# Mutating a minibinder against small ubiquitin-related modifier

The target was small ubiquitin-related modifier from Lophotrochozoa.

Target sequence: MTDKETKDVKPNTDHVNLRVSNQDGSSVTFKIKKHASLKKLMNAYCAREGIDMNAVKFRFDGVPLNPEDTAADLNMEDDDTIDVFQNQTGGGLVEAC

Starting minibinder: SPNLYNVSKADILEIGERLLDVLDDVYDYLQELKRRGHPAYRRLRAPFRRIMDAIDVVPLPDRKRERREVYLALERHKRTAEALRDIARELAQ

Folding the sequences together gives this model.
């Protein structure tokens, strides 16, 4: 049964500009729809930076981001910063992750 | 039209808005085709959704060569959306 049709999404929706900053102080800004899953932002950042999403964690205001959250869910505003951290590993070895 | 050798973040945002304007038209025509049960609705919906998904997240890079690449990608999407609009408009009338 595949008769449940996905709603067409209106193109003109609210957006927010978010900065993603790493531990080295580098940052990249993204324009994202407020109701898009932040997983899309995390994926876009990791792809652009050439890093494994499983090797890092994302935080906003010190709180871990749930990939299913949206900017709207968290009341993010323009120029808010998401922080990226390397996962803690025993002895600093990350290749097994 | 910006200078493609020095695309700004504002240029990316501007062409994104122009793309969204075109997609608004496509959306409206698609809803009319859907309402009428027109057989082309499903066929035109797929490329519309692909463009919508591609612009859910748009990078605003600091390096000008990267900004040029983002701008050109959005320009290609805009040309595709304009073609969809023209087809959908003709069918909806």

All structures and binding effects here are model predictions, and experiments might show something different.

Round 1. The bottom line on Y27H with P59E was much poorer predicted binding. Binder Y27, on helix 1, had lain along the target's D8–P11 loop, whereas the smaller histidine reached only P11. In the binder's loop, E59 kept the proline's packing against target F30 and R48 and added a salt bridge to R48. That bridge apparently could not make up for the reduced coverage, the loss of proline's rigidity, or both.

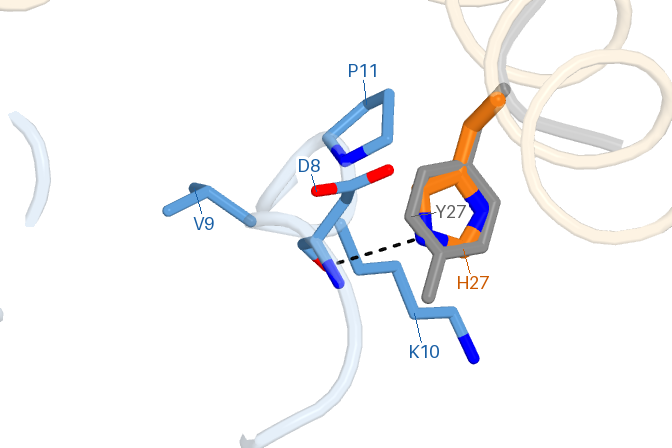
Y27H beside target D8, V9, K10 and P11, with the old side chain gray, the new one orange and target residues blue. Only one of the repeated predictions is pictured each time, with dashes for its possible hydrogen bonds; only those that persist from model to model count as bonds in the text.

Round 2. E17L with L20I rendered the binder far less potent in the prediction. On helix 1, E17 had formed a salt bridge with target K31, and L20 had rested on target P11. Leucine cannot pair with a charge, and β-branched isoleucine suits a helix less well than leucine. The variant could not be placed reliably on the target, however, so the cause remained open.

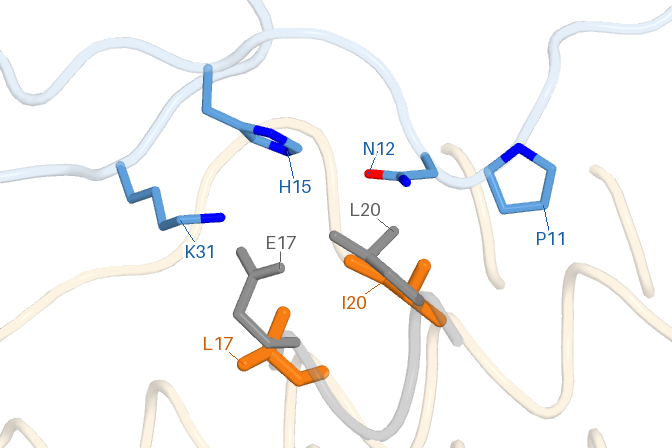
L20I and E17L with target P11, N12, H15 and K31.

Round 3. Versus the best design so far, still the starting one, Y27F with R45N and M52H was predicted to bind worse. F27 stayed against target V9, K10 and P11 but let go of D8. On helix 2, N45 gave up the arginine's glancing contacts, and H52 traded packing on target V9 for a hydrogen bond to K33. Binder L23 also left P11, and binder Y41 lost its hydrogen bond to D8, suggesting a looser hold on the whole target loop.

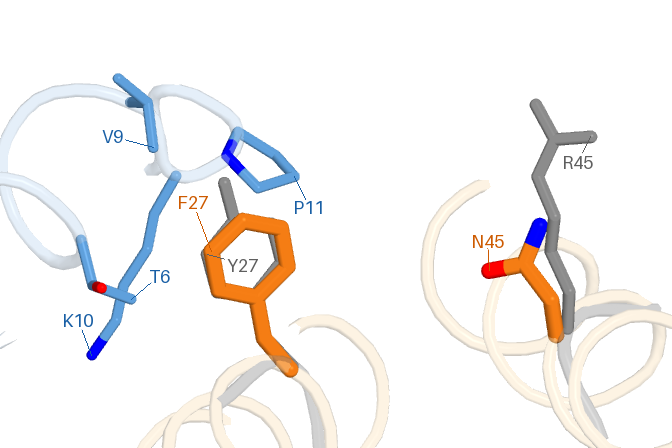
Y27F and R45N near target T6, V9, K10 and P11, with the old binder superposed on the new pose.

Round 4. With R45Q, P59E and D62P in place, the best design so far was expected to remain much the better binder. Binder R45 and D62 had only grazed the target, while P59 had sat against target F30 and R48. No dependable pose emerged. Removing one proline and adding another nearby may have reshaped the binder's loop.

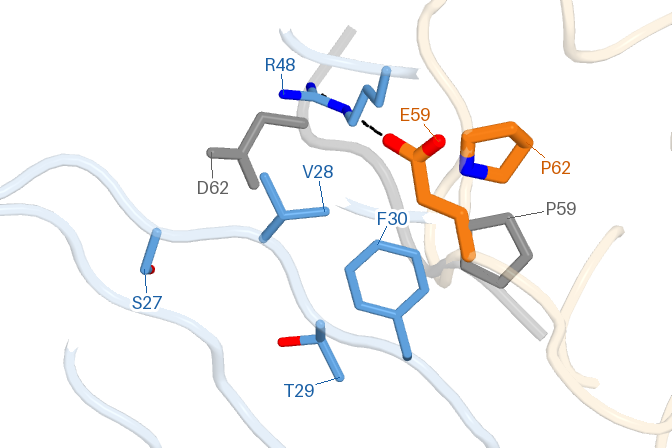
P59E and D62P with target S27, V28, T29, F30 and R48.

Round 5. For L60F with E66Q, the predicted outcome was a large loss of affinity. Binder L60 had packed against the target's strand residue T29 and hydrogen-bonded to it through the backbone, and E66 on helix 3 had formed a salt bridge with target R48. The new pose was uncertain, but a rigid ring could disturb the backbone pairing, and glutamine lacks the charge for the bridge.

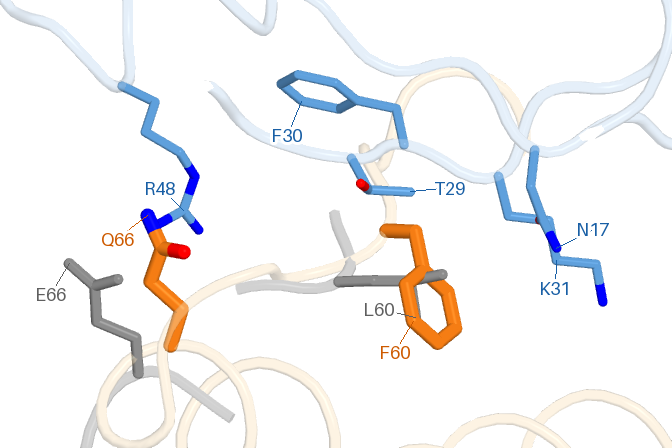
L60F and E66Q near target N17, T29, F30, K31 and R48, with the variant superposed on the earlier pose.

Round 6. Relative to the best design so far, Y41E with D56P and P61N was expected to bind far worse, and the model did not settle on a complex. Binder D56 had formed salt bridges with target K33 and K40 and a backbone hydrogen bond with K33; proline offers neither a charge nor a backbone NH. Y41E put an acid where helix 2 had hydrogen-bonded to target D8, inviting repulsion. Binder P61 had only brushed target R48.

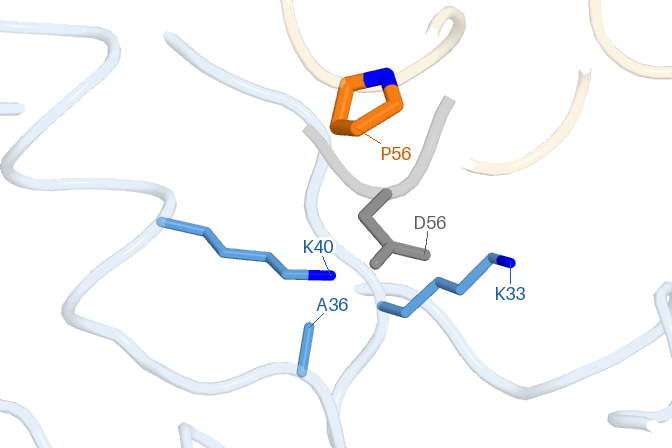
D56P near target K33, A36 and K40, with the variant overlaid on the earlier pose.

Round 7. Y41W with D62Y came down to much poorer predicted binding. Tryptophan removed the binder hydroxyl that could bond to target D8, and tyrosine added bulk to a loop position that had scarcely met target S27. With no trustworthy pose, these modest contacts left the size of the drop unexplained.

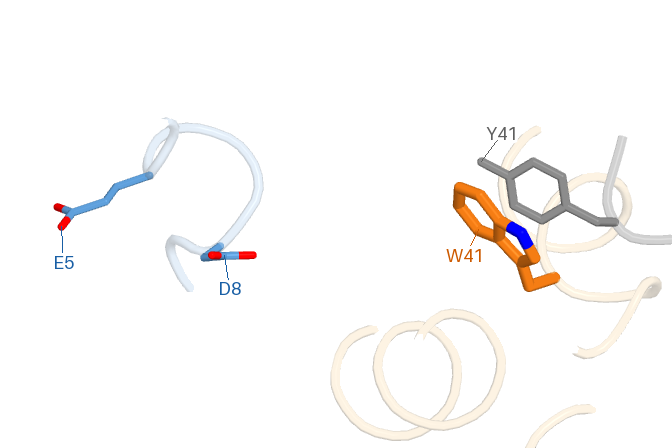
Y41W with target E5 and D8.

Round 8. Y41R with P59L made the modelled binder far less potent. Arginine might have been expected to pair with target D8, and leucine to cover target F30, but the model found no convincing arrangement. Every replacement of binder P59 so far had accompanied a large loss, hinting that its ring held the loop in shape.

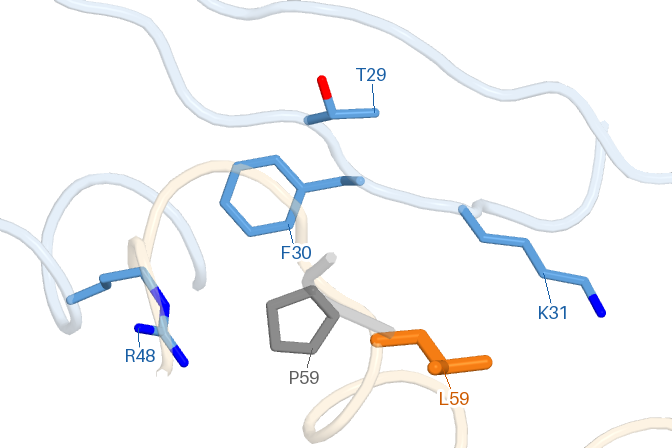
P59L near target T29, F30, K31 and R48, with the variant overlaid on the earlier pose.

Round 9. Against the best design so far, D56E with L60M was predicted to bind far worse. Both mutations were conservative, keeping the acid that had faced target K33 and K40 and the hydrophobe that had faced T29. Even so, the docking became unreliable. The binder's loop may need side chains of a particular length and shape to lie along the target's strand.

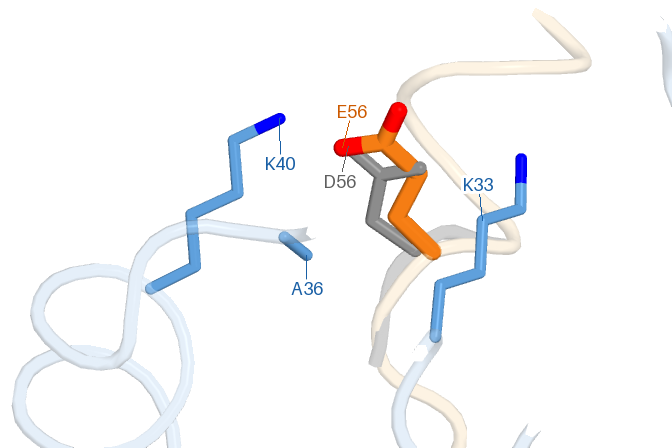
D56E near target K33, A36 and K40, with the variant superposed on the earlier pose.

Round 10. Adopting L20D with Y27R would have left the best design so far as the better predicted binder. Neither charged replacement kept a lasting contact with the target, and the pose shifted. Binder L23 came off target P11, E17 lost its bridge to target K31, and Q31 lost its hydrogen bond to target D8. The target's proline seemed to need nonpolar cover.

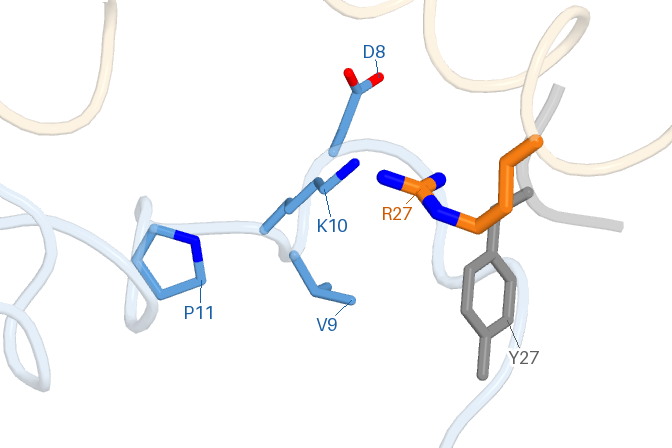
Y27R with target D8, V9, K10 and P11.

Round 11. The predicted outcome of G16Y with E17D was a gain of affinity, and both were carried forward. Where glycine on helix 1 had offered no side chain, Y16 packed against target H15 and K31 and hydrogen-bonded to H15. The shorter D17 gave up the salt bridge to K31, so that bridge was dispensable here. The tyrosine was the likelier source of the gain, perhaps also by steadying the helix, though it was not tested alone.

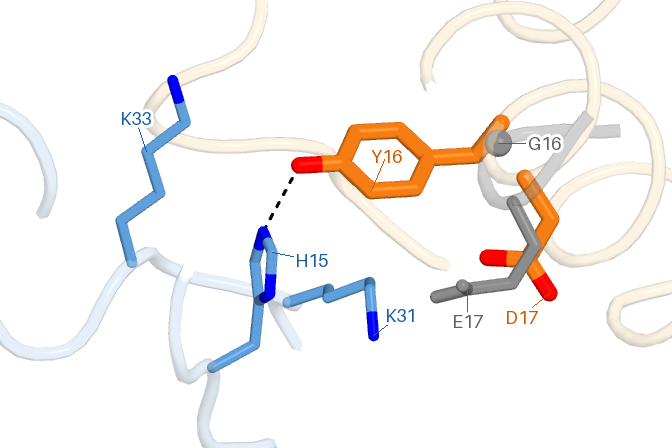
G16Y and E17D with target H15, K31 and K33.

Round 12. Compared with this new best design, Y16E with D56S was predicted to bind worse. Binder E16 gained a salt bridge with target K31 but lost H15. S56 kept the backbone bond to target K33 while losing the bridges to K33 and K40 and the surrounding packing. A backbone hydrogen bond from binder M52 to K33 also went. The new ion pair apparently did not repay these losses.

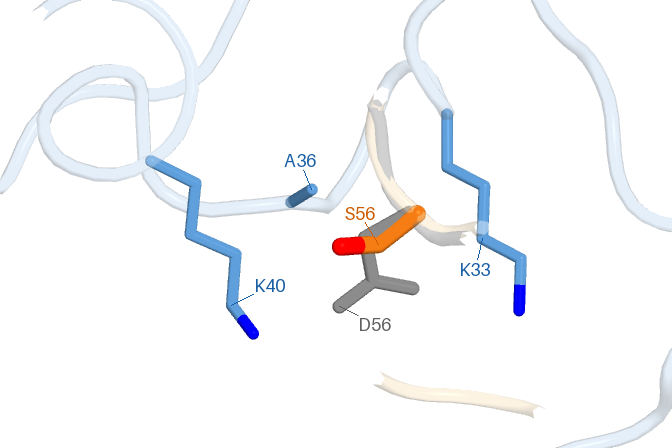
D56S with target K33, A36 and K40.

Round 13. The bottom line on Y27F with Y41T and F48D was far poorer predicted binding. None of the new residues held on to the target's D8–P11 loop, and binder Q31 and M52 lost it too. Since F27 had still packed there in round 3, the helix 2 mutations were probably involved, especially the charge that replaced binder F48's ring against target P11.

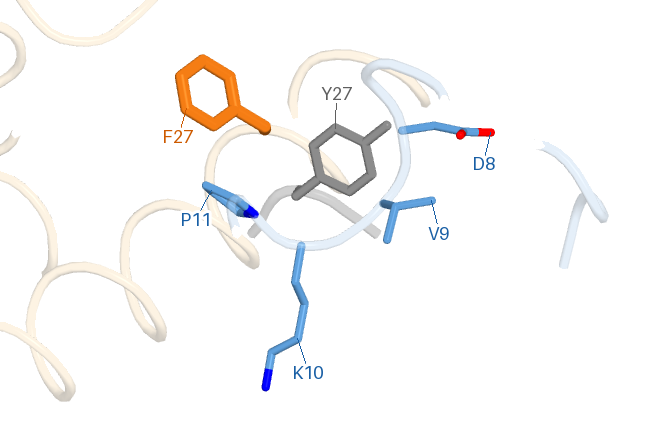
Y27F with target D8, V9, K10 and P11.

Round 14. P47A with I55N and A73I rendered the binder more potent in the prediction, and all three were kept. Binder positions 47 on helix 2 and 73 on helix 3 stayed clear of the target, and N55, like the isoleucine, only skimmed target K33. Binder L13's packing on target K31 and M52's backbone bond to K33 were actually lost, so the contacts did not explain the gain. Removing a proline from a helix may have improved the binder's own fold.

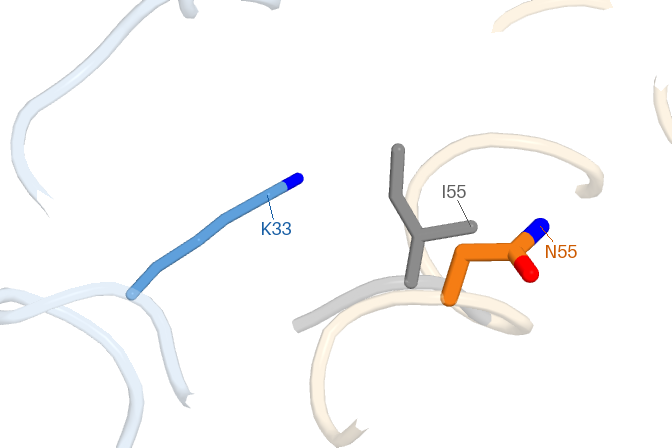
I55N with target K33.

Round 15. Versus the best design so far, D56N with E66D was predicted to bind far worse. Binder D66 preserved the bridge to target R48, but neutral N56 kept only packing on target K40, losing both lysine bridges and the backbone bond to K33. Elsewhere, binder D24 and D28 gained polar contacts with target N12 and K10, while Q31 left D8, M52 left V9, and D53 came close to the like-charged target E5. The changes at position 56 seemed the most likely cause.

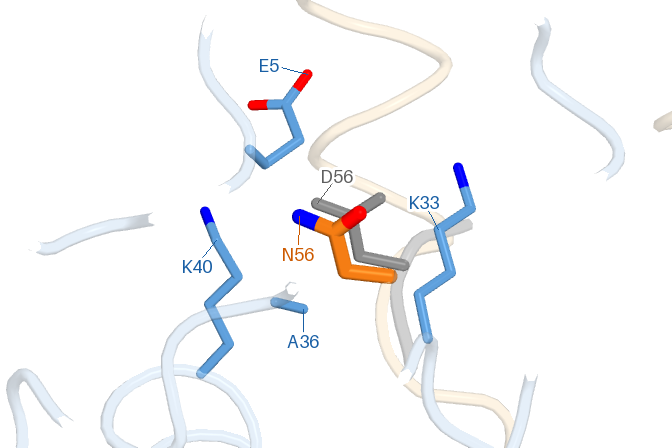
D56N with target E5, K33, A36 and K40.

Round 16. Had L13W, L20R and F48L gone ahead, the best design so far would have been much the better binder by prediction. Binder L20 and F48 had both rested on target P11; one became charged and the other smaller. Tryptophan added bulk where binder L13 had only grazed target K31. The pose was too uncertain to read, but a spoiled seat for P11 was a plausible explanation.

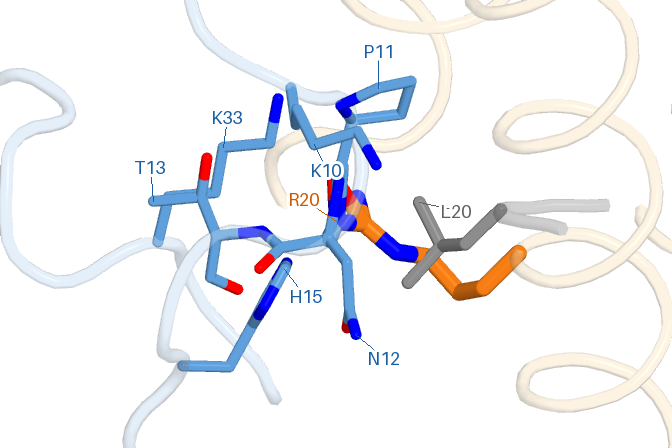
L20R with target K10, P11, N12, T13, H15 and K33.

Round 17. For Y27D with L60Y, the prediction was a large loss of affinity, with no reliable complex. Aspartate could hardly replace the binder ring that had spanned target D8–P11, and it risked repelling D8. Tyrosine at binder position 60 may have crowded target T29, although even methionine there had been part of a large loss.

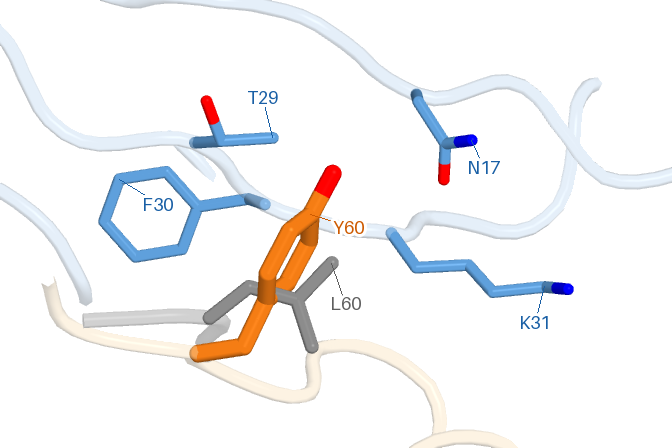
L60Y near target N17, T29, F30 and K31, with the variant overlaid on the earlier pose.

Round 18. Relative to the best design so far, Y16R with M52D was expected to bind worse. Binder R16 still packed on target K31, now charge beside like charge, and lost H15. D52 stayed on target P11 and bridged to K33 but left V9. Binder L13, D21 and D24 gained contacts with target K31, N12 and K10 respectively, while Y41 lost its bond to D8. Losing the tyrosine at 16, or placing a charge against P11, may have outweighed the additions.

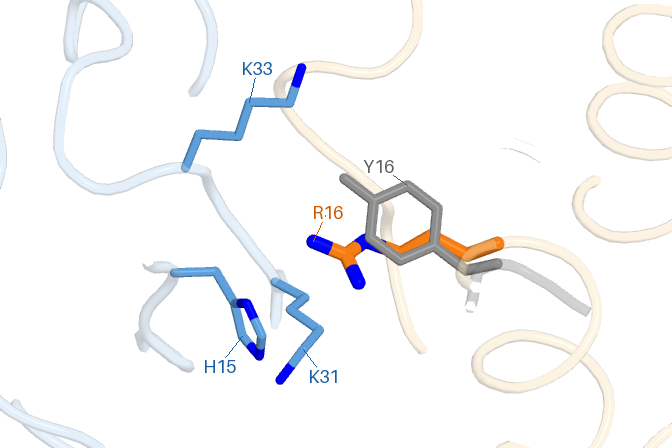
Y16R with target H15, K31 and K33.

Round 19. L13E with M52V came down to improved predicted binding, and both were kept. Where leucine had hardly reached the target, binder E13 formed a salt bridge with target K31 and a hydrogen bond with N17. V52 gave up target V9 but kept a nonpolar face on P11. Binder D24 gained packing on target K10 and a bond to the backbone of N12, and Y27 bonded to the backbone of D8. These gains apparently outweighed the loss of binder Q31's and Y41's bonds to D8 and of D56's backbone bond to K33.

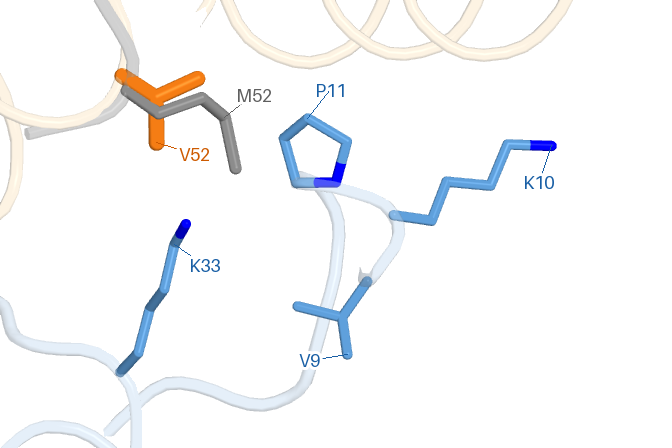
M52V with target V9, K10, P11 and K33.

The best design overall was the one from round 19, carrying L13E, G16Y, E17D, P47A, M52V, I55N and A73I. It was predicted to bind far better than the start, with a confidently modelled interface.

Final sequence: SPNLYNVSKADIEEIYDRLLDVLDDVYDYLQELKRRGHPAYRRLRAAFRRIVDANDVVPLPDRKRERREVYLILERHKRTAEALRDIARELAQ

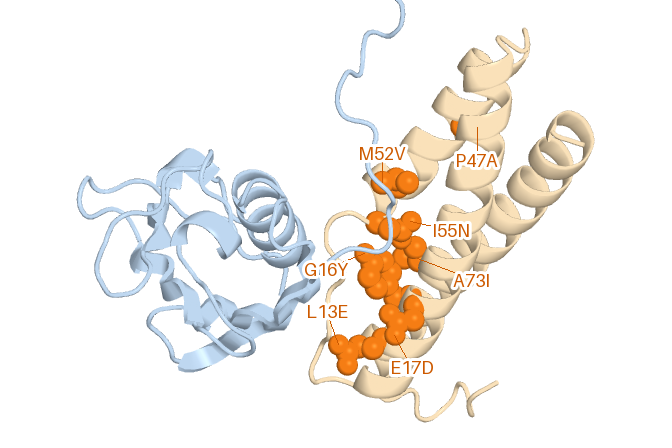
The final complex, with the target pale blue, the binder pale orange and side chains that differ from the start as orange spheres.

Mutations always came in groups, so the preferences at single positions are inferences. The predictions favored a nonpolar seat for target P11, built from binder L20, L23, Y27, F48 and V52, with the tyrosine running along target D8–P11. Polar partners lined its edge: binder D24 at the backbone of target N12, D28 at K10 and K34 at D8. At the target's strands, the predictions favored a tyrosine at binder position 16, against H15 and K31, and a glutamate at 13, reaching N17 and K31.

They also favored leaving the binder's 56–60 loop as it was. V57 sat among target F30, I32, K40, L41 and A44, P59 lay against F30 and R48, and V58 and L60 paired through their backbones with K31 and T29. Binder D56 and E66 supplied acids for target K40 and R48.

The changes to avoid, on these predictions, were charges in the seat for P11 and substitutions at binder Y27, D56, P59 or L60, even conservative ones. Replacing binder Y41 also always accompanied large losses, although its hydrogen bond proved dispensable. A new salt bridge did not rescue the variants that gave up packing elsewhere.